Client: Which surface of the target does this binder cover?

Consultant: It covers an exposed strand near the target's C-terminus, along with neighbouring helices and loops. The binder pairs a strand with that edge and lays side chains over the nonpolar patches around it.

Client: The target is an alcohol dehydrogenase-like C-terminal domain-containing protein from Burkholderiales, possibly just one domain of it: MDGGVAGKRVLVAGGAGAVGHYAVQMAKLAGAAQVIATVSGDEKAALAKAAGADVTINYKASDLTAAVLEATGGSGVDRIIEVDFGANAAKDIAMLKPEGDLVVYGSSSPEVAIPFFPSILKNIRLRFFIVYNLSPEDRKAALSGLTALLQDNALIHNIAARLPLDRITEAHELVESGKAVGNIVLSID

The starting design is a 63-residue minibinder: SKLERHPDVTILKREDGYLDVDIKGYLGRVFKLAEPEGRTLYYLVSQSKKFPFAFNPFLIEER

Predicted structure:
């Protein structure tokens, strides 16, 4: 991650998910002043707090935008790491500070409408990424940072299931069910 | 690596920093992460067959 989170408030959508769990930890390790994780239930909230989230918000039990604004003293967050742009785009814009960064890596919809006026009035910076197509430079930087953290055992791992590699169909089904908490590990002996 | 020799893995393309693979009909891209304590960890991003615009992330642990 660039040094853009040091001293800043970061929201991680789906903070107990496969990617979100690590995003919470990496933001704290990078010096974020506040990490807010959104979750769908109490078990996920506990996992996000264990990963370093300062605040967890159950988006099924509360008005997410209001809760995020309250947790940030009314100002909103500097950066959002978003797993489901299709479900959350309008809320994300509402929760961001002016000049805020919205970093999107997933969506439940192939096309997403964005509220134009709030976005332009805040000078929102919107970035999409998919690890599959990162530039060689960005990929090298991201892998180097992650490798260093893994070698130092600096990350907590949540394993939802361990399956042999030949059971990859079941691994996909488990992820797609929405019930997995954490990562699926495929083993090769 | 055992990943590259695995009977269910077909290497589609080798690039600097990753492998494009087919694993039992699932397309994916594999990145090597680390080699902790005699194991190798990989990150796999694999295309969903049910939702073709979705990619599911997995960890691969090779002993």
């Amino acid at each position: 991650m660039d040094g853009g989170v040091a001293g800043k408030r970061v929201l991680v959508a789906g903070g107990a998910g496969a990617v979100g769990h690590y995003a919470v930890q990496m933001a704290k390790l990078a010096g974020a002043a506040q990490v807010i994780a959104t979750v769908s239930g109490d078990e996920k909230a506990a996992l996000a707090k264990a990963a370093g989230a300062d605040v967890t918000i159950n988006y099924k039990a509360s008005d997410l935008t209001a809760a995020v604004l309250e947790a940030t003293g009314g100002s909103g967050v500097d950066r959002i790491i978003e797993v489901d742009f299709g479900a959350n785009a309008a809320k994300d814009i509402a929760m961001l500070k002016p000049e805020g960064d919205l970093v999107v890596y997933g969506s439940s919809s192939p096309e997403v409408a964005i509220p134009f006026f709030p976005s332009i009035l805040k000078n929102i910076r919107l970035r999409f990424f998919i690890v599959y197509n990162l530039s060689p430079e960005d990929r090298k930087a991201a892998l180097s940072g992650l490798t260093a953290l893994l070698q130092d055992n600096a990350l907590i791992h949540n394993i939802a299931a361990r399956l042999p590699l030949d059971r990859i169909t079941e691994a996909h089904e488990l992820v797609e069910s929405g019930k997995a908490v954490g990562n699926i590990v495929l083993s090769i002996d | 690596s055992k990943l590259e020799r695995h009977p269910d893995v077909t290497i589609l393309k080798r690039e600097d920093g990753y492998l494009d693979v087919d694993i039992k009909g699932y397309l994916g891209r594999v990145f090597k992460l680390a080699e902790p304590e005699g194991r190798t960890l990989y990150y796999l991003v694999s295309q969903s067959k049910k939702f073709p615009f979705a990619f599911n992330p997995f960890l691969i642990e090779e002993r």

Consultant: All structures and binding effects here are computed predictions, not experimental measurements. Each trial makes swaps in the binder and is compared with the current lead, initially the starting design.

Client: What happens on changing threonine 40 to leucine, at a strand position with no steady target contact?

Consultant: The swap is predicted to be strongly deleterious, and the binder no longer settles into a reliable pose. No lost contact at Thr40 explains that. Threonine suits strands, so its removal may disturb the binder's fold.

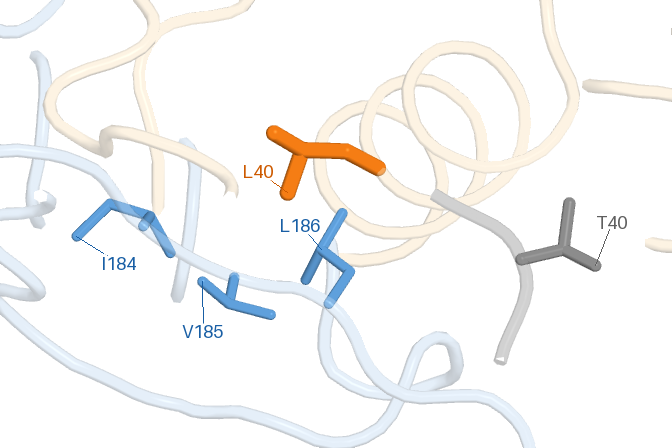
Threonine 40 to leucine, overlaid on the starting pose near target Ile184, Val185 and Leu186, with the old side chain gray, the new one orange and target residues blue. Here and below, any dashes link polar atoms that lie close in one sampled model; the description keeps to bonds found in a majority of the models.

Client: And aspartate 16 to glutamate? This loop residue hydrogen-bonds through its backbone to target Arg139.

Consultant: Predicted binding is essentially unchanged. Glu16 has no lasting contact with the target, which suggests that the bond contributes little. Asp16 stays.

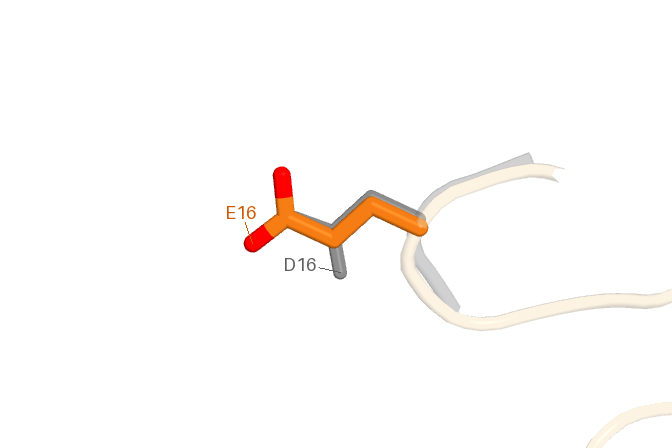
Aspartate 16 to glutamate, with no target residue close enough to draw.

Client: Take tyrosine 26 to leucine with asparagine 56 to tyrosine, both in strands. Tyr26 lies against target Ile168, Thr169 and His172, hydrogen-bonding to Thr169. Asn56 touches target His172 and Val175 and hydrogen-bonds to His172 and Glu176.

Consultant: Predicted binding is improved, and the pair enters the current lead. Leu26 keeps the packing without the hydrogen bond. Tyr56 spreads over target His172, Val175 and Glu176, bonding only to Glu176, while binder Phe53 reaches target Pro110. A broad ring with a polar tip plausibly suits this partly polar helix, but neither swap can be credited separately.

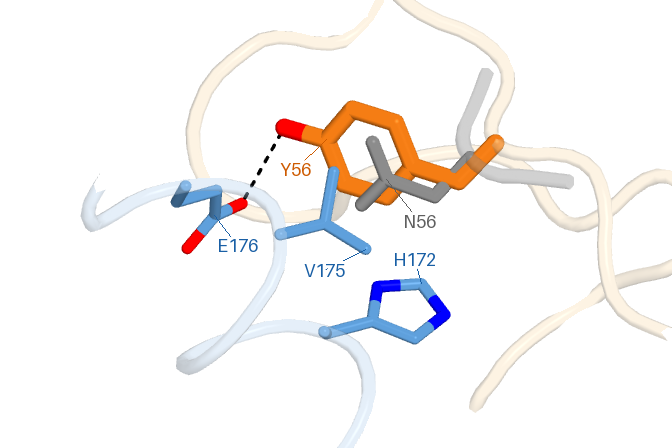
Asparagine 56 to tyrosine, with target His172, Val175 and Glu176.

Client: What about proline 36 to leucine? Pro36 sits in a strand and makes no steady target contact.

Consultant: This is predicted to be beneficial, so Leu36 is carried forward. It rests on target Leu150 and Gln151, although binder Arg63 now nears the like-charged target Arg162. Proline lacks a backbone amide hydrogen and fits strands poorly, so removing it may matter more than the added packing.

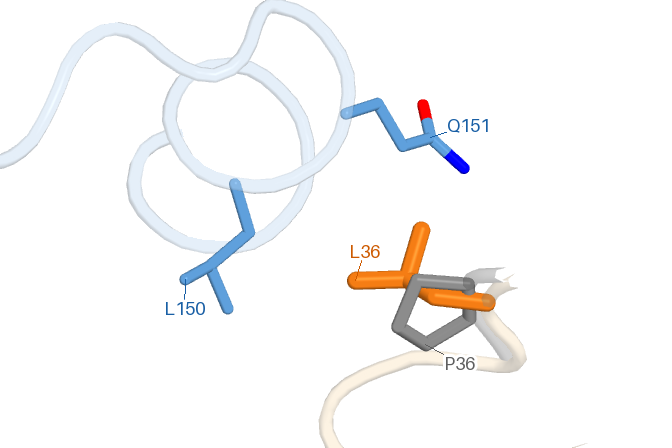
Proline 36 to leucine, with target Leu150 and Gln151.

Client: Suppose we combine lysine 2 to asparagine with leucine 36 to asparagine. Lys2, in a loop, touches target Ile188 and Asp189 and hydrogen-bonds to the latter's backbone. Leu36 covers target Leu150 and Gln151.

Consultant: Together they are predicted to be neutral, and neither is kept. Asn2 only grazes target Ile188, Asn36 makes no steady contact, and binder Arg63 leaves target Arg162. The lost contacts seem dispensable, which fits the idea that position 36 mainly benefits from not being proline.

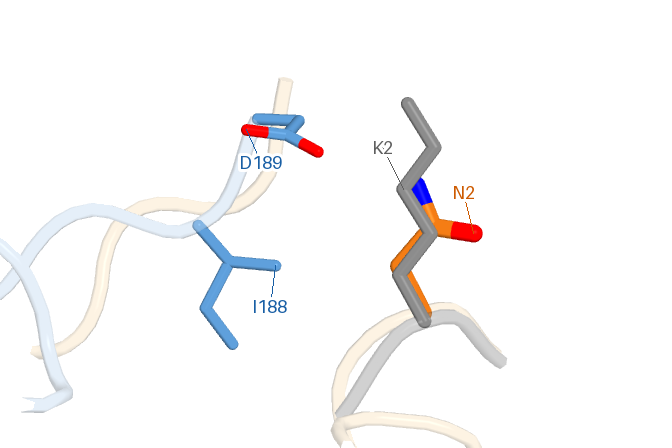
Lysine 2 to asparagine, with target Ile188 and Asp189.

Client: How does aspartate 20 to tyrosine fare? That strand residue just brushes target Tyr132.

Consultant: Predicted binding is sharply reduced. Tyr20 finds no steady partner, and binder Leu33, Val45 and Phe55 lose their packing on target Leu146, Val131 and Ile130, respectively. The bulky ring may shift how the whole sheet sits.

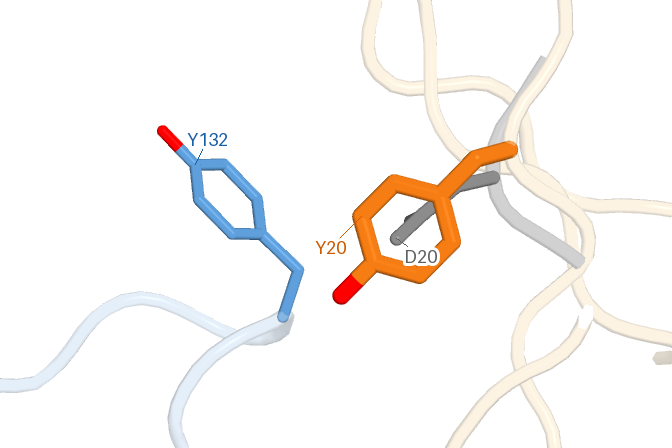
Aspartate 20 to tyrosine, with target Tyr132.

Client: And aspartate 8 to glutamate, in a loop where Asp8 lies near the like-charged target Asp166?

Consultant: The prediction is neutral, so Asp8 remains. Glu8 hardly reaches target Asp166, and binder Lys24 trades packing on target Ile168 for a hydrogen bond to the Asp166 backbone. Any relief of repulsion appears too small to matter.

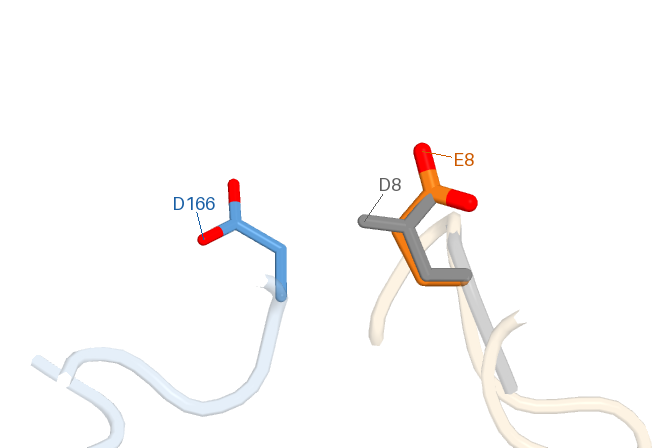
Aspartate 8 to glutamate, with target Asp166.

Client: What of proline 57 to phenylalanine? Pro57, in the strand that pairs with the target, skims target Ala18 and Val19.

Consultant: That is predicted to be deleterious. Phe57 packs against target Val19, but binder Tyr43 and Val45 come off target Val131, and Lys24 again exchanges Ile168 for the Asp166 backbone. The ring may wedge the surfaces apart, or this proline may help shape the strand.

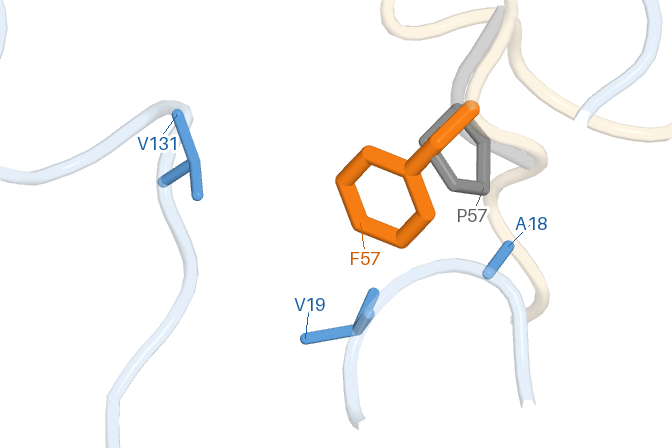
Proline 57 to phenylalanine, with target Ala18, Val19 and Val131.

Client: Next door is phenylalanine 58 to aspartate. Phe58 nestles among target Ala171, His172, Val175, Ile184 and Leu186.

Consultant: Predicted binding is greatly reduced. Asp58 hydrogen-bonds to target His172 and touches Leu186, but the remaining packing disappears, as does the bond from binder Ser46 to His172. A new salt bridge from binder Asp16 to target Lys140 does not compensate. Placing a small, charged group in a largely nonpolar pocket is probably costly.

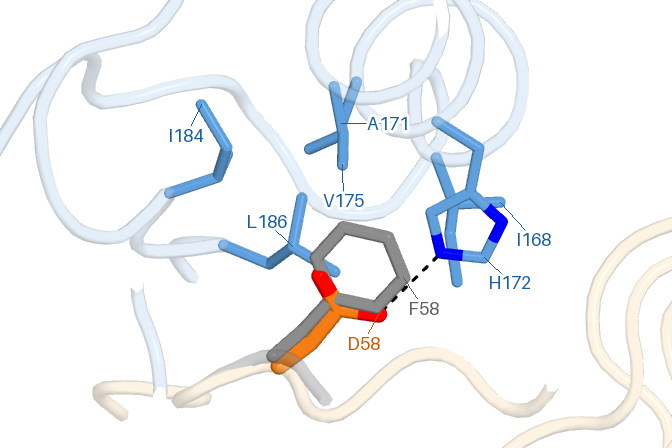
Phenylalanine 58 to aspartate, with target Ile168, Ala171, His172, Val175, Ile184 and Leu186.

Client: Consider phenylalanine 31 to leucine, in a strand facing target Val131, Arg139 and Leu143.

Consultant: Predicted binding is about the same, and Phe31 is retained. Leu31 gives up target Val131 but still lies against Arg139 and Leu143. A smaller nonpolar side chain apparently suffices.

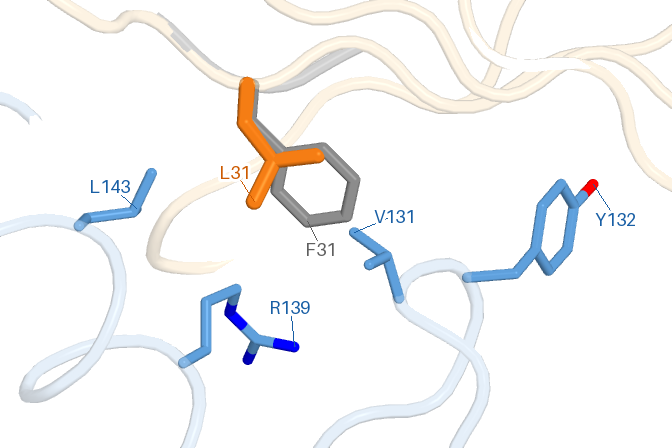
Phenylalanine 31 to leucine, with target Val131, Tyr132, Arg139 and Leu143.

Client: How about lysine 32 to phenylalanine plus leucine 36 to proline? They share a strand, with Lys32 grazing target Leu143 and Leu36 on target Leu150 and Gln151.

Consultant: The combination is predicted to be deleterious. Phe32 still only grazes target Leu143, and Pro36 has no steady contact. Restoring proline undoes an earlier gain and is the likely cause, though Phe32 may contribute.

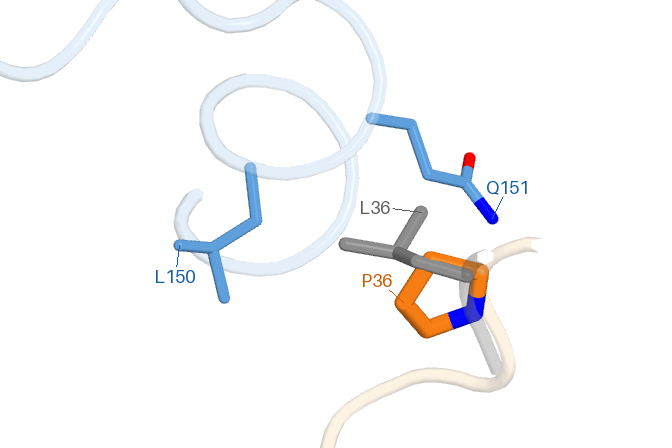
Leucine 36 to proline, with target Leu150 and Gln151.

Client: In that strand, what does leucine 33 to alanine do? Leu33 covers target Leu146 and Leu150, and its backbone hydrogen-bonds to Thr147.

Consultant: It reduces predicted binding. Ala33 keeps the backbone bond but reaches neither leucine, although binder Ala34 now touches target Leu150. A methyl group is probably too small for this hydrophobic helix face.

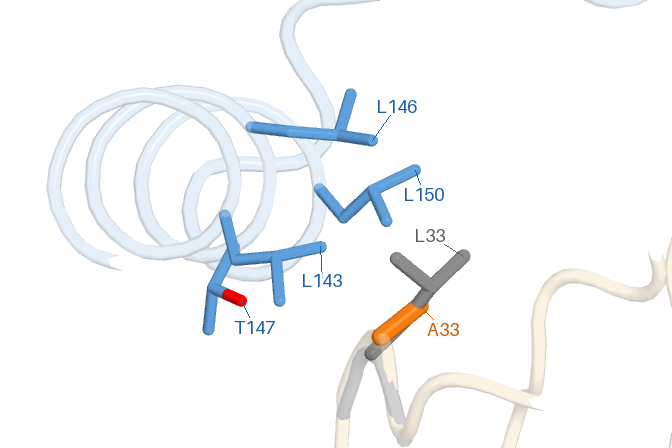
Leucine 33 to alanine, with target Leu143, Leu146, Thr147 and Leu150.

Client: And alanine 54 to leucine, at a loop position without steady target contact?

Consultant: Predicted binding is improved, and Leu54 joins the current lead. It only brushes target Ser107, so direct contacts do not explain the gain. It might steady the loop between binder Phe53 and Phe55.

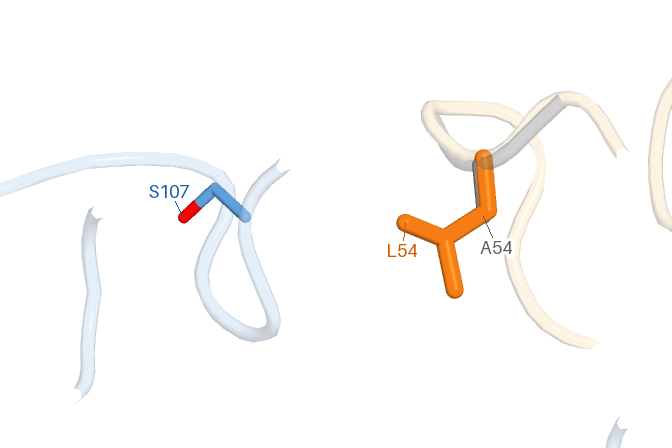
Alanine 54 to leucine, with target Ser107.

Client: What about glutamate 61 to phenylalanine? Glu61 forms a salt bridge with target Arg162, and its strand backbone pairs with Leu186 and Ile188.

Consultant: The swap is predicted to be deleterious. Phe61 preserves the pairing and leans on target Val185, but the salt bridge is gone. Nonpolar packing seems a poor substitute for a complementary charge here.

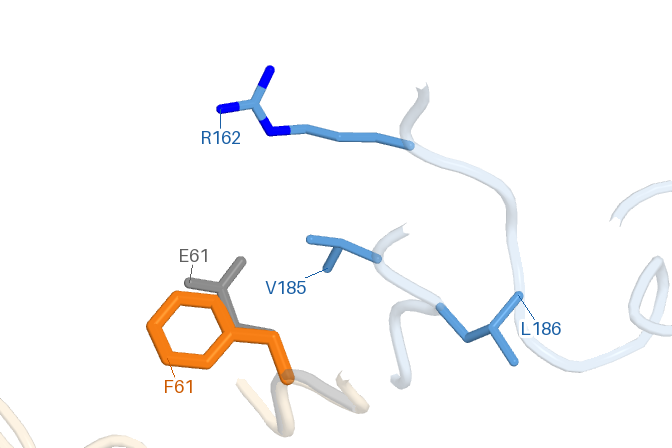
Glutamate 61 to phenylalanine, with target Arg162, Val185 and Leu186.

Client: Take leucine 33 to tyrosine with glutamate 61 to glutamine. Leu33 contacts target Leu146, Thr147 and Leu150, while Glu61 has its Arg162 bridge and strand pairing.

Consultant: Predicted binding is heavily reduced. Tyr33 keeps the same contacts, but binder Phe31 slips off target Leu143. Gln61 keeps the pairing and loses the bridge. Crowding by tyrosine and the missing charge could both matter, and their shares cannot be separated.

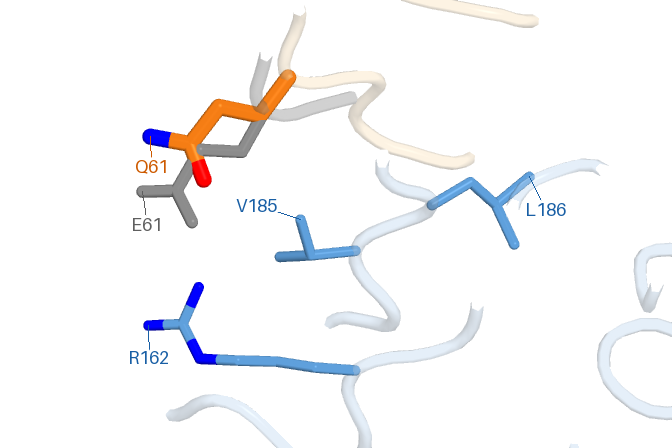
Glutamate 61 to glutamine, with target Arg162, Val185 and Leu186.

Client: And leucine 44 to methionine with arginine 63 to proline? Leu44, in a strand, skims target Ile168 and Leu186. The terminal Arg63 makes a backbone bond with target Ile188.

Consultant: This pair is predicted to be deleterious. Met44 sits much as leucine does, while Pro63 loses the bond and only grazes target Ile188 and Asp189. Binder Lys2 and His6 also lose packing on those target residues. Proline may fray the strand pairing, though an effect of Met44 cannot be excluded.

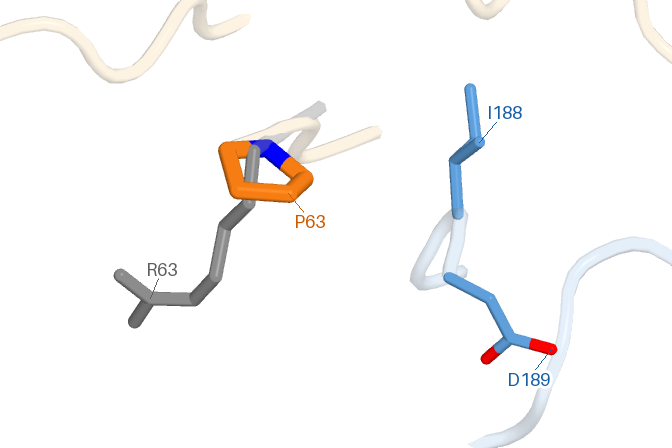
Arginine 63 to proline, with target Ile188 and Asp189.

Client: What happens with phenylalanine 31 to glutamate, where the ring meets target Val131, Arg139 and Leu143?

Consultant: It is predicted to be severely deleterious. Glu31 forms a salt bridge with target Arg139 and still touches Leu143, but loses Val131. Binder Arg29 approaches the like-charged Arg139, and binder Val45 leaves target Tyr132. Since leucine also loses Val131 without penalty, the likelier problem is charge in a spot that favors nonpolar packing.

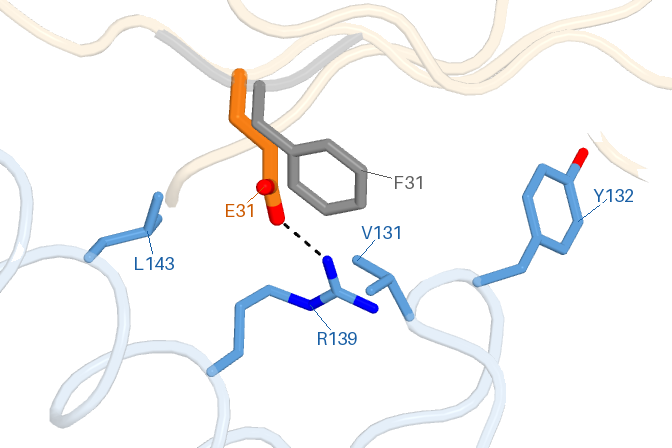
Phenylalanine 31 to glutamate, with target Val131, Tyr132, Arg139 and Leu143.

Client: Consider isoleucine 23 to phenylalanine with leucine 36 to isoleucine. These strand residues rest on target Leu165 and Ile168, and on Leu150 and Gln151, respectively.

Consultant: Predicted binding is much reduced. Phe23 adds contact with target Asp166, while Ile36 keeps only Leu150. Binder His6, Lys24 and Leu26 lose packing on target Ile188, Ile168 and Thr169, respectively. The larger ring may push its neighbours away, but neither swap is tested alone.

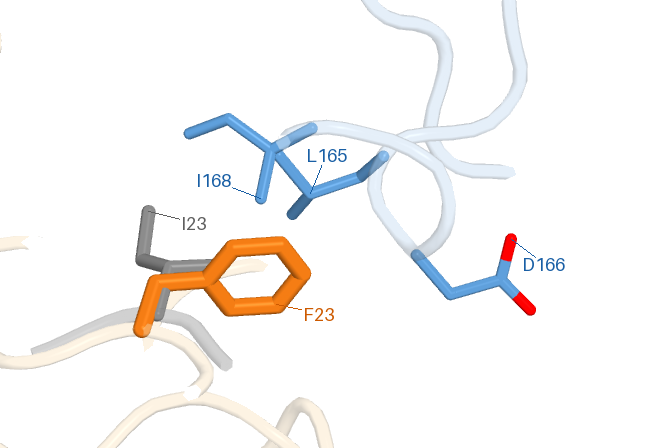
Isoleucine 23 to phenylalanine, with target Leu165, Asp166 and Ile168.

Client: Which design comes out best overall?

Consultant: The one combining tyrosine 26 to leucine, proline 36 to leucine, alanine 54 to leucine and asparagine 56 to tyrosine. Its predicted binding is greatly improved over the start, and its interface is modelled with confidence.

Its sequence is: SKLERHPDVTILKREDGYLDVDIKGLLGRVFKLAELEGRTLYYLVSQSKKFPFLFYPFLIEER

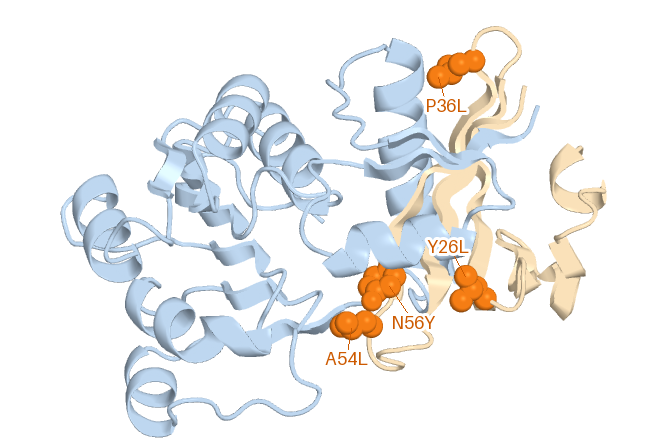
The final complex, with the target pale blue, the binder pale orange and side chains that differ from the start as orange spheres.

Client: So what does this target want from a binder?

Consultant: The predictions favor a strand, binder residues 59 to 63, paired with the backbone of target Ile184, Leu186 and Ile188, with Glu61 facing target Arg162. Nonpolar side chains appear to carry the flanks: Phe58 in the pocket by target Val175 and Leu186, phenylalanine or leucine at 31 against target Arg139 and Leu143, and Leu33 on target Leu146 and Leu150. Leu26 and Tyr56 are favored as a pair on the helix bearing target His172. So are Leu54 and a residue other than proline at 36.

The predictions disfavor acids at binder positions 31 and 58, shrinking Leu33, losing the charge at 61, aromatic rings at 20 and 57, and leucine at 40. With less certainty, since they come from paired swaps, they also argue against larger rings at 23 and 33 and proline at 63.